Target, a histidine kinase from Tenacibaculum (possibly a single domain of it): MIQPNLTYIQKLANGDKDFEQQLLAVIQKEFPTEKTLYFNLLKEKKYNELAELIHKIKHKFTILGLEKETILASNFEKDIKEQNFNLQEKFETILNTISDFLTTI

Starting design, a 74-residue minibinder: MSEEEKMKKIKDAKAEVVKILKRLRDKFGSKKEVKKNIKEYLKKHGVDLSDEEIEEVADFGVDLFDLIFGRFFQ

The site was mostly helical. It included a hydrophobic surface formed by target Tyr8, Leu12, Phe19, Leu23, Val26 and Ile63, a polar stretch around His55, Lys56, His59 and Lys60, and the charged Lys11, Asp16 and Glu67. The starting binder met it with helices 1 and 3. All structures and binding outcomes here were computed, and none came from an assay. Each variant was built on the template, meaning the best design up to that point, and compared with it.

## Variant 1: D63Y

Bearing D63Y, the binder was predicted to bind the target far more strongly. Binder Asp63 had touched and hydrogen-bonded to target His59. Tyr63 still lay against His59, but also reached Lys56 and made a hydrogen bond to Lys60. A tyrosine ring can cover histidine and the aliphatic part of lysine while offering a hydroxyl at its tip, which may have suited this polar stretch. This variant became the template.

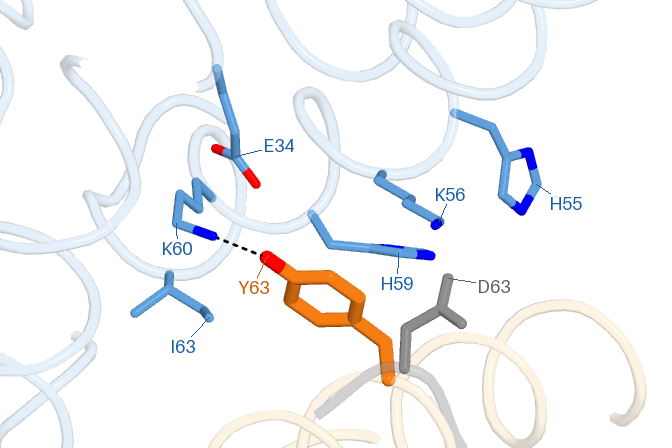
D63Y near target Lys56, His59 and Lys60, with the old side chain in gray, the new one in orange and target residues in blue. Here and below, any dashes link polar atoms that lie close in one sampled model; the discussion ignores those that don't recur across predictions.

## Variant 2: A15P/F60Y/Y63F/L67M

The bottom line on A15P/F60Y/Y63F/L67M was much poorer predicted binding. No reliable bound arrangement emerged. In the template, binder Ala15 touched target Lys11, Phe60 sat among Leu12, His59, Thr62 and Ile63, and Leu67 met Val26. Proline could have disrupted helix 1, and Phe63 lacked the hydroxyl that reached target Lys60, but no single change could be blamed.

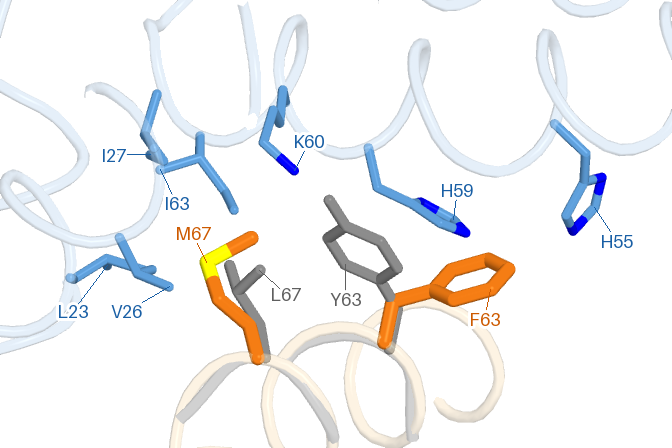
L67M and Y63F near target Val26, His59 and Lys60, with the variant laid onto the earlier design's pose.

## Variant 3: E40K/I68M

With E40K/I68M applied, predicted binding went up. Binder position 40, on helix 2, had no lasting contact with the target as either residue. Met68 touched target Phe19, Gln22 and Leu23, as Ile68 had, though without the backbone hydrogen bond to Gln22. The flexible methionine may have fitted this surface better, but the contacts did not explain the gain and neither change was tested alone. Both were carried into the template.

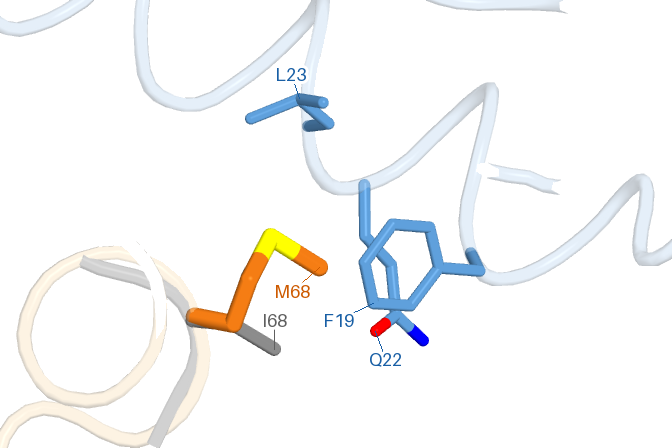
I68M beside target Phe19, Gln22 and Leu23.

## Variant 4: K11R/F60N/Y63E/M68W

In the K11R/F60N/Y63E/M68W variant, modelled recognition of the target was far poorer. The binder could not be placed with confidence. It had lost the rings at 60 and 63, both of which lay against target His59, and carried a bulky tryptophan where Met68 had met target Phe19 and Leu23. Any of these, or the arginine replacing binder Lys11 beside target Tyr8, could have contributed.

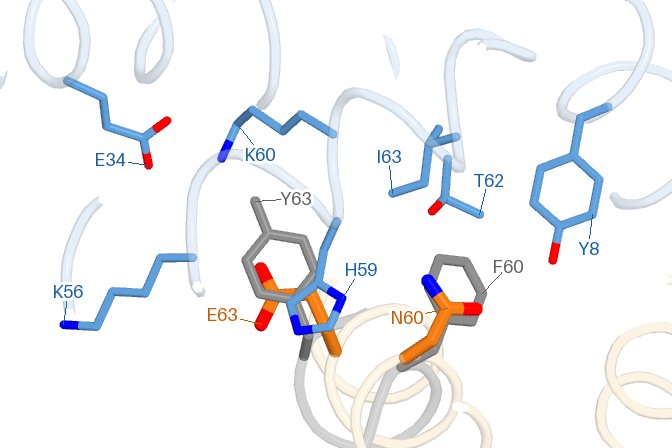
F60N and Y63E near target His59, Lys60, Thr62 and Ile63.

## Variant 5: Y63S/L64V

Y63S/L64V yielded a binder predicted to be about equivalent to the template. Binder Ser63 touched only target His59, giving up Lys56 and Lys60. Val64 lost the leucine's contact with target Leu23 and merely grazed Phe19 and Ile63. Elsewhere, binder Leu67 picked up target Leu23 and binder Lys19 reached target Asn14. These gains may have compensated, though it was unclear why two smaller side chains cost so little. The template was kept.

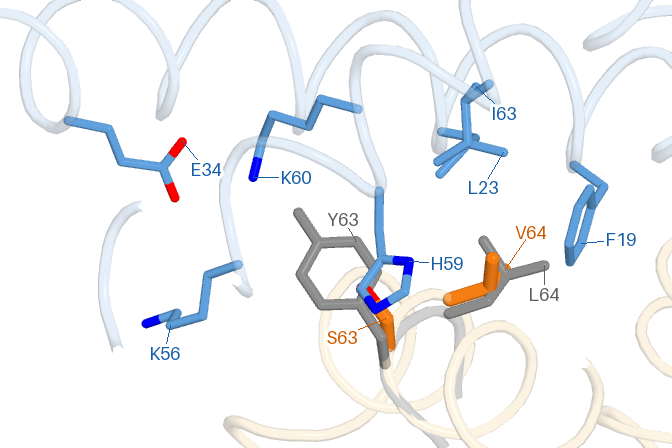
Y63S/L64V near target Phe19, Leu23, His59 and Ile63.

## Variant 6: V18W

Bearing V18W, the binder was expected to bind with roughly unchanged strength. Binder Trp18 rested against target Leu12 and Phe19, just as the valine had. Binder Ala15 and Leu64 gained contacts with target Tyr8 and Leu12 respectively, while the salt bridge from binder Lys22 to target Asp16 disappeared. The position seemed to have room for a large hydrophobic group without rewarding it, and Val18 stayed.

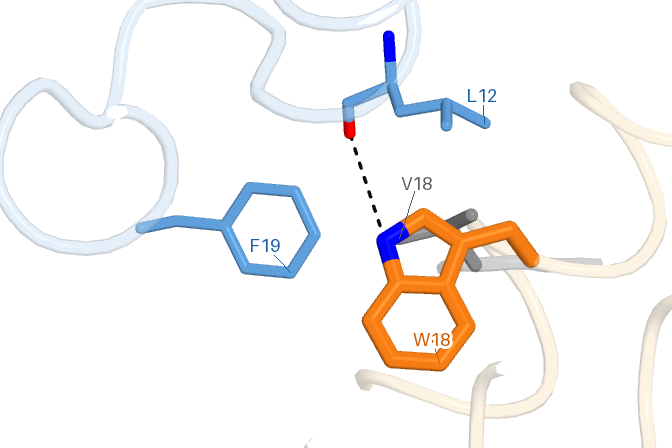
V18W against target Leu12 and Phe19.

## Variant 7: K22R

For K22R, the bottom line was that predicted binding was essentially unaffected. Binder Arg22 kept the lysine's salt bridge to target Asp16 but not its contact with Phe19. Either basic residue could pair with that aspartate, and the template stayed as it was.

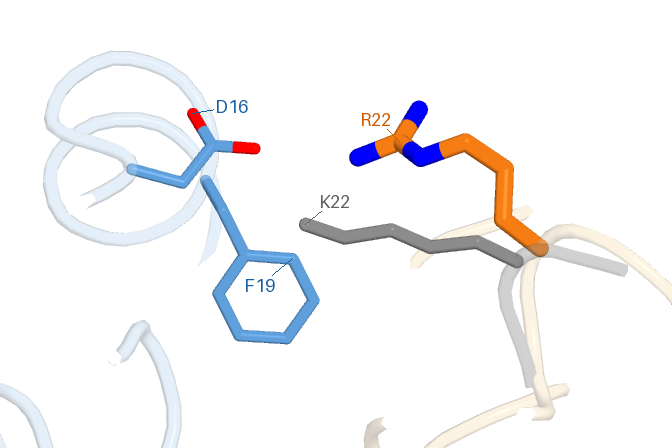
K22R near target Asp16 and Phe19.

## Variant 8: D12H/K14E

When D12H/K14E was applied, computed binding went down sharply. Binder Asp12 had formed a salt bridge with target Lys11, whereas His12 found no stable partner. Binder Lys14 had only brushed target Tyr8, Leu12 and Thr62, and Glu14 hydrogen-bonded to Tyr8. Binder Lys11 lost its backbone hydrogen bond with that tyrosine, and Met7 lost target Lys68 and Ile71. Removing the charge pair may have loosened helix 1, although the two changes were not separated.

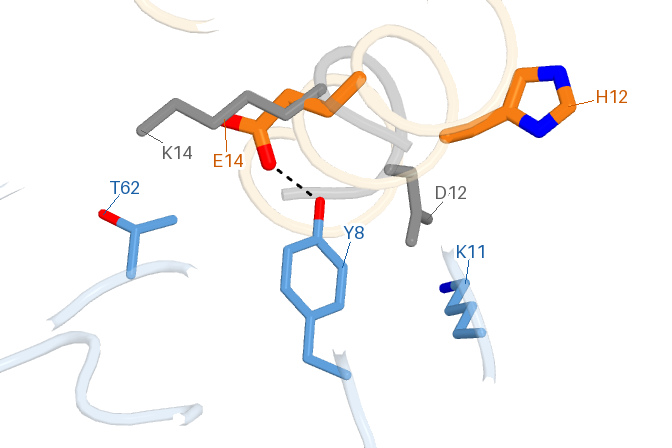
K14E and D12H near target Tyr8, Lys11 and Thr62.

## Variant 9: Y63Q

In the Y63Q variant, predicted recognition of the target was much poorer. Binder Gln63 still touched target Lys56 and His59 but made no hydrogen bond to Lys60. Binder Ala15 also lost target Lys11, and binder Phe60 lost target Leu12. Since serine had been tolerated alongside L64V without reaching Lys60, the missing bond was probably not the whole explanation.

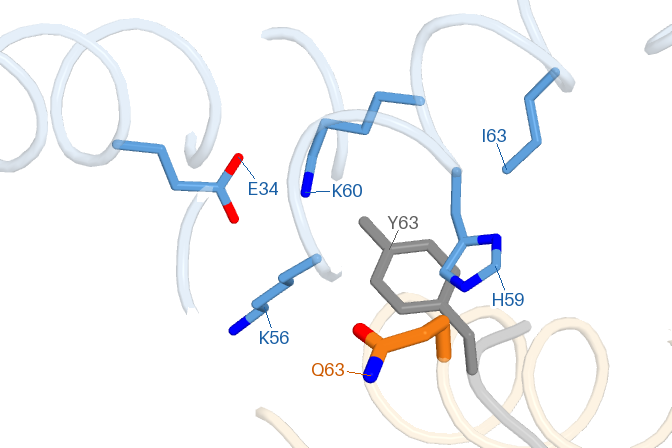
Y63Q near target Lys56, His59 and Lys60.

## Variant 10: Y63V

Y63V yielded a far looser binder in the prediction. Of the tyrosine's partners, Val63 retained only target His59, and the binder shifted on the target. New salt bridges joined binder Glu52 and Glu56 to target Lys78 and Lys58, but binder Lys11 lost target Tyr8 and binder Asp12 lost target Lys11. Valine is β-branched and less favorable in helices, which might partly explain why it fared worse than serine had with L64V.

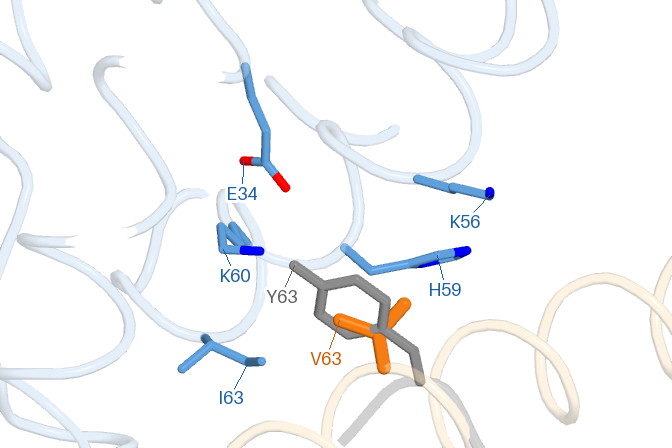
Y63V near target Lys56, His59 and Lys60.

## Variant 11: D59F/F60I/Y63L/L64G

Bearing D59F/F60I/Y63L/L64G, the binder was predicted to bind far less strongly. No dependable complex was obtained. Phenylalanine could not reproduce the hydrogen bonds from binder Asp59 to target His55 and His59, and the rings at 60 and 63 were gone. Glycine removed the side chain that had met target Leu23 and may also have destabilized helix 3. The individual costs were unknown.

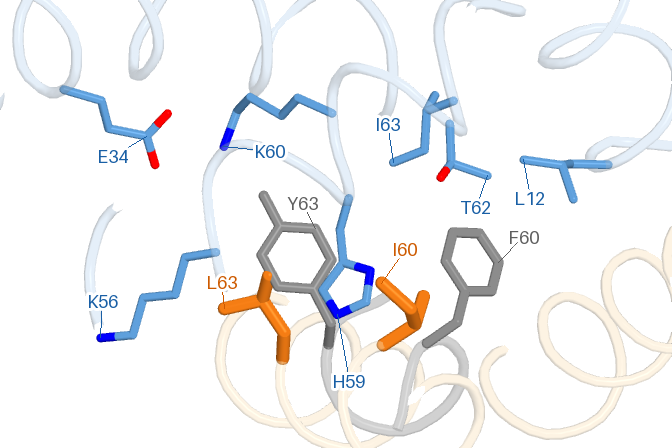
F60I and Y63L near target Leu12, His59 and Ile63, with the variant laid onto the earlier design's pose.

## Variant 12: F60H

The bottom line on F60H was much poorer computed binding. Binder Phe60 had nestled among target Leu12, His59, Thr62 and Ile63. His60 kept His59 and Thr62 and hydrogen-bonded to Tyr8 and His59, but lost the hydrophobic Leu12 and Ile63. The binder moved, and its residues 11 and 12 let go of target Tyr8 and Lys11. This single change suggested that the pocket favored a large nonpolar ring, for which new hydrogen bonds were no substitute.

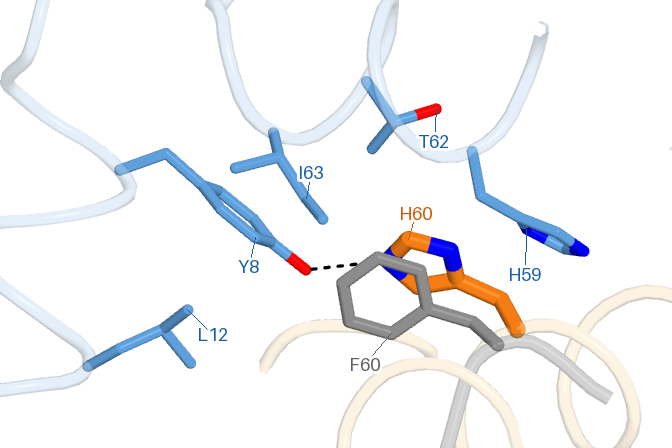
F60H among target Tyr8, Leu12, His59, Thr62 and Ile63.

## Variant 13: K22Y

With K22Y applied, predicted binding stayed about flat. Binder Tyr22 replaced the salt bridge to target Asp16 with a hydrogen bond and kept the contact with Phe19. A positive charge thus appeared dispensable here. The change was not adopted.

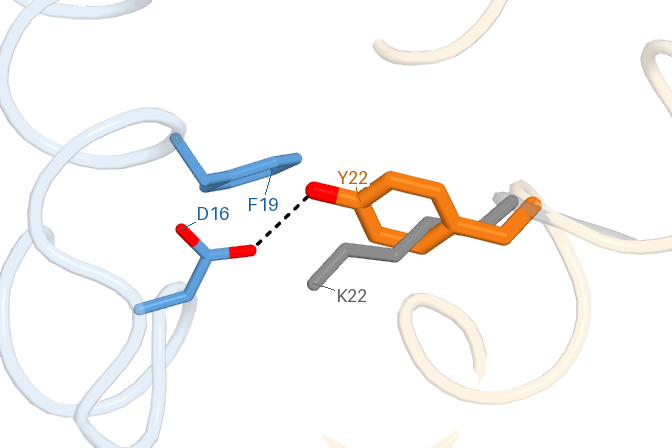
K22Y near target Asp16 and Phe19.

## Variant 14: K36E

In the K36E variant, modelled recognition of the target was intact. Neither lysine nor glutamate at this helix 2 position of the binder held a contact with the target, which probably explained why reversing the charge mattered so little. Binder Met7 lost target Lys68 at no evident cost, and the template was retained.

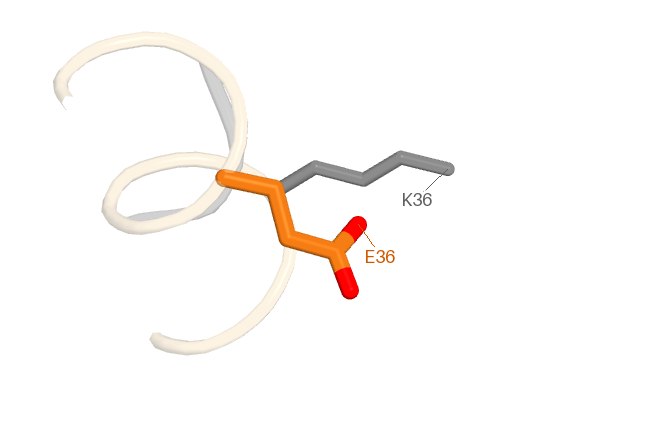
K36E, with no target residue close enough to be drawn.

## Variant 15: K11Y/K14H/A15M/D59L

K11Y/K14H/A15M/D59L yielded a binder predicted to be far looser than the template. Its position on the target was too uncertain to read contacts from. Larger side chains at binder positions 11 and 15 may have crowded target Tyr8 and Lys11, while leucine at 59 could not hydrogen-bond to target His55 and His59. The effects could not be untangled.

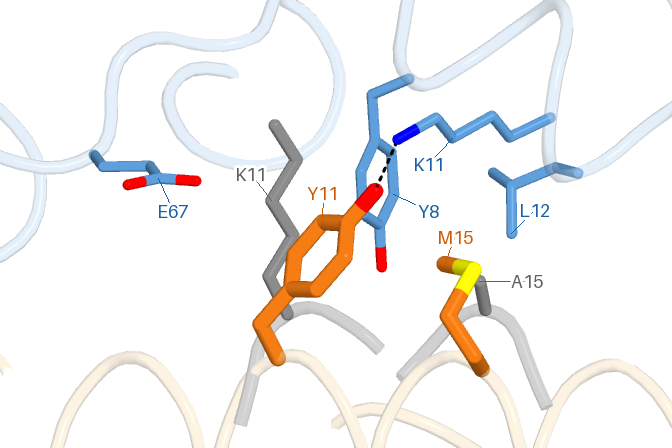
K11Y and A15M near target Tyr8, Lys11, Leu12 and Glu67.

## Variant 16: K11A/F60N

Bearing K11A/F60N, the binder was expected to bind much less strongly. Binder Ala11 lost target Tyr8 and only skimmed Glu67. Asn60 hydrogen-bonded to target His59 but gave up all the packing that phenylalanine had provided. The binder slid, separating its Asp12 and Ala15 from target Lys11 and its Val18 from target Phe19. This resembled F60H and fitted a preference for a nonpolar ring at 60, though K11A may have shared the blame.

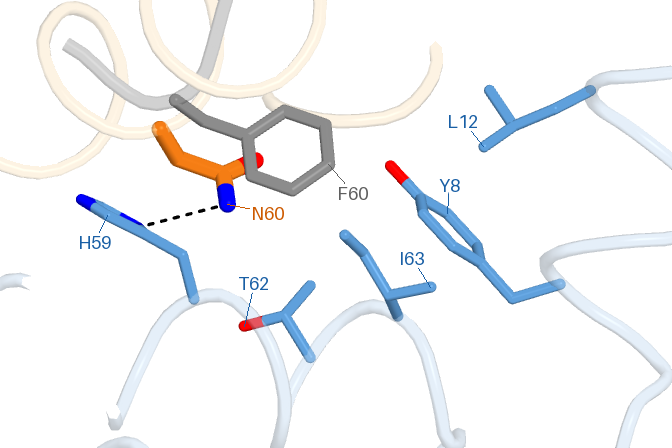
F60N near target Leu12, His59, Thr62 and Ile63.

## Variant 17: K11L/K22R/H45N/F69Y

For K11L/K22R/H45N/F69Y, the bottom line was improved predicted binding. Binder Leu11 kept the packing and backbone hydrogen bond with target Tyr8 and added a contact with Glu67. Arg22 now only brushed target Asp16, Tyr69 lightly touched target Phe19, and position 45 stayed out of the interface. Leucine may have fitted the tyrosine ring better than lysine did, and K22R alone had been neutral, but no variant isolated the source of the gain. All four changes entered the template.

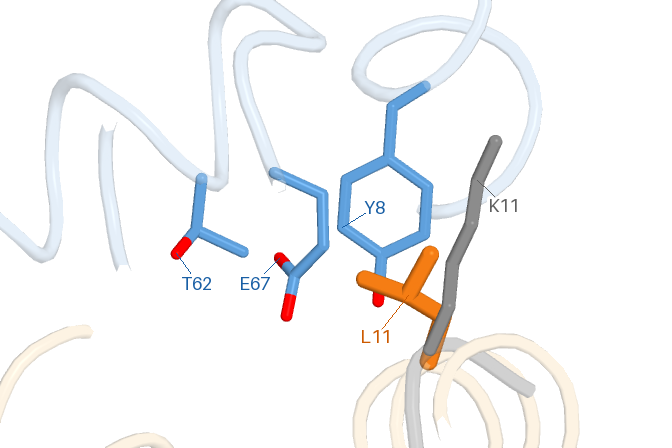
K11L near target Tyr8, Thr62 and Glu67.

## Variant 18: D12N/D59K/Y63R/L64F

When D12N/D59K/Y63R/L64F was applied, predicted binding fell steeply. Binder Asn12 reduced the salt bridge with target Lys11 to a hydrogen bond, and binder Lys59 lost the aspartate's hydrogen bonds to target His55 and His59. Arg63 touched only His59, while Phe64 reached target Phe19 as well as Leu23. Removing two acids and adding two bases opposite a surface rich in lysine and histidine was a plausible cause, though no one change could be singled out.

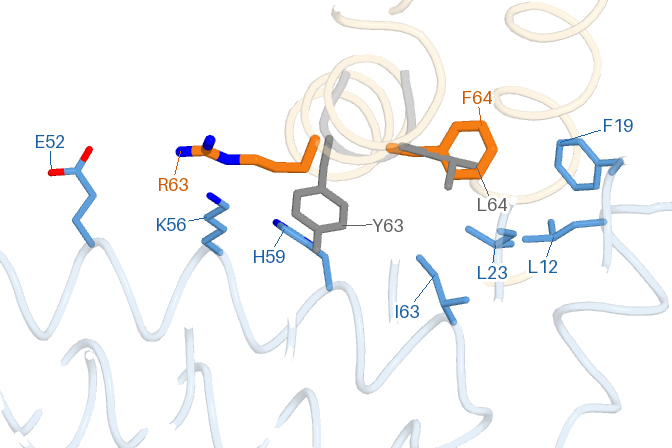
Y63R and L64F near target Phe19, Leu23, Lys56 and His59.

## Variant 19: K19Q/L42A

In the K19Q/L42A variant, computed recognition of the target was about the same. Binder Lys19 had lacked a regular partner, whereas Gln19 touched target Asn14 and hydrogen-bonded to the backbone of Leu12. Position 42 made no lasting contact before or after. Binder Ala15 gained target Tyr8, but binder Val18 lost target Phe19, possibly offsetting the additions. Neither change was kept.

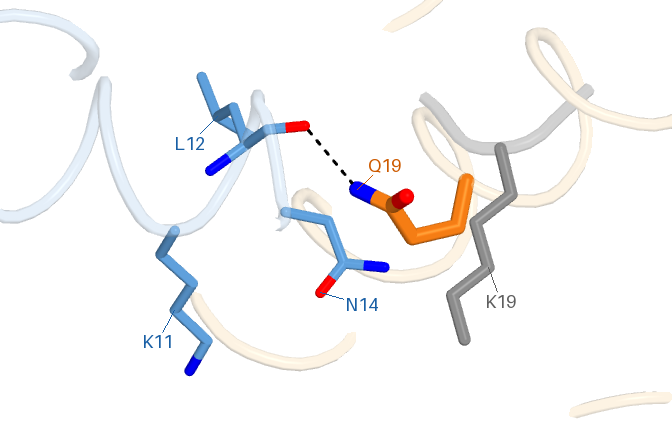
K19Q near target Lys11, Leu12 and Asn14.

## The best design and what the target favored

The best design was variant 17, carrying K11L/K22R/E40K/H45N/D63Y/I68M/F69Y. It was predicted to bind far better than the starting design, with a confidently modelled interface.

Final sequence: MSEEEKMKKILDAKAEVVKILRRLRDKFGSKKEVKKNIKKYLKKNGVDLSDEEIEEVADFGVYLFDLMYGRFFQ

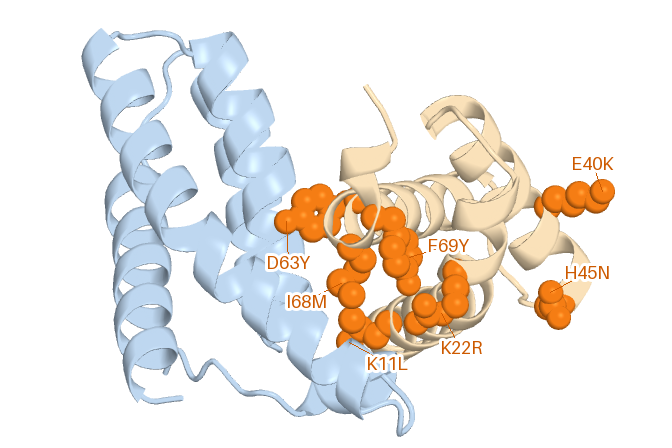
The whole final complex, with the target in pale blue, the binder in pale orange and side chains that differ from the start as orange spheres.

On binder helix 3, the predictions favored phenylalanine at 60, against target Leu12, His59, Thr62 and Ile63, and tyrosine at 63, spanning target Lys56, His59 and Lys60. Tyrosine gave the clearest gain, although serine paired with Val64 matched it for reasons that remained unclear. The best design also kept Asp59 hydrogen-bonded to target His55 and His59, and used the nonpolar Leu64, Leu67 and Met68 to cover target Phe19, Leu23 and Val26.

On binder helix 1, the favored arrangement had leucine at 11 against target Tyr8, aspartate at 12 and a small residue at 15 facing target Lys11, and a hydrophobic residue at 18 against target Leu12 and Phe19. The evidence for positions 11, 12, 15, 59 and 68 came only from combined changes. Positions 18, 22 and 36 tolerated the substitutions tried.

The predictions argued against polar residues at binder position 60 and against glutamine or valine at 63. Less certainly, they disfavored removing the acids at 12 and 59 or putting proline or glycine into the contacting helices. New polar contacts did not rescue variants that shifted the binder and detached helix 1 from target Tyr8 and Lys11.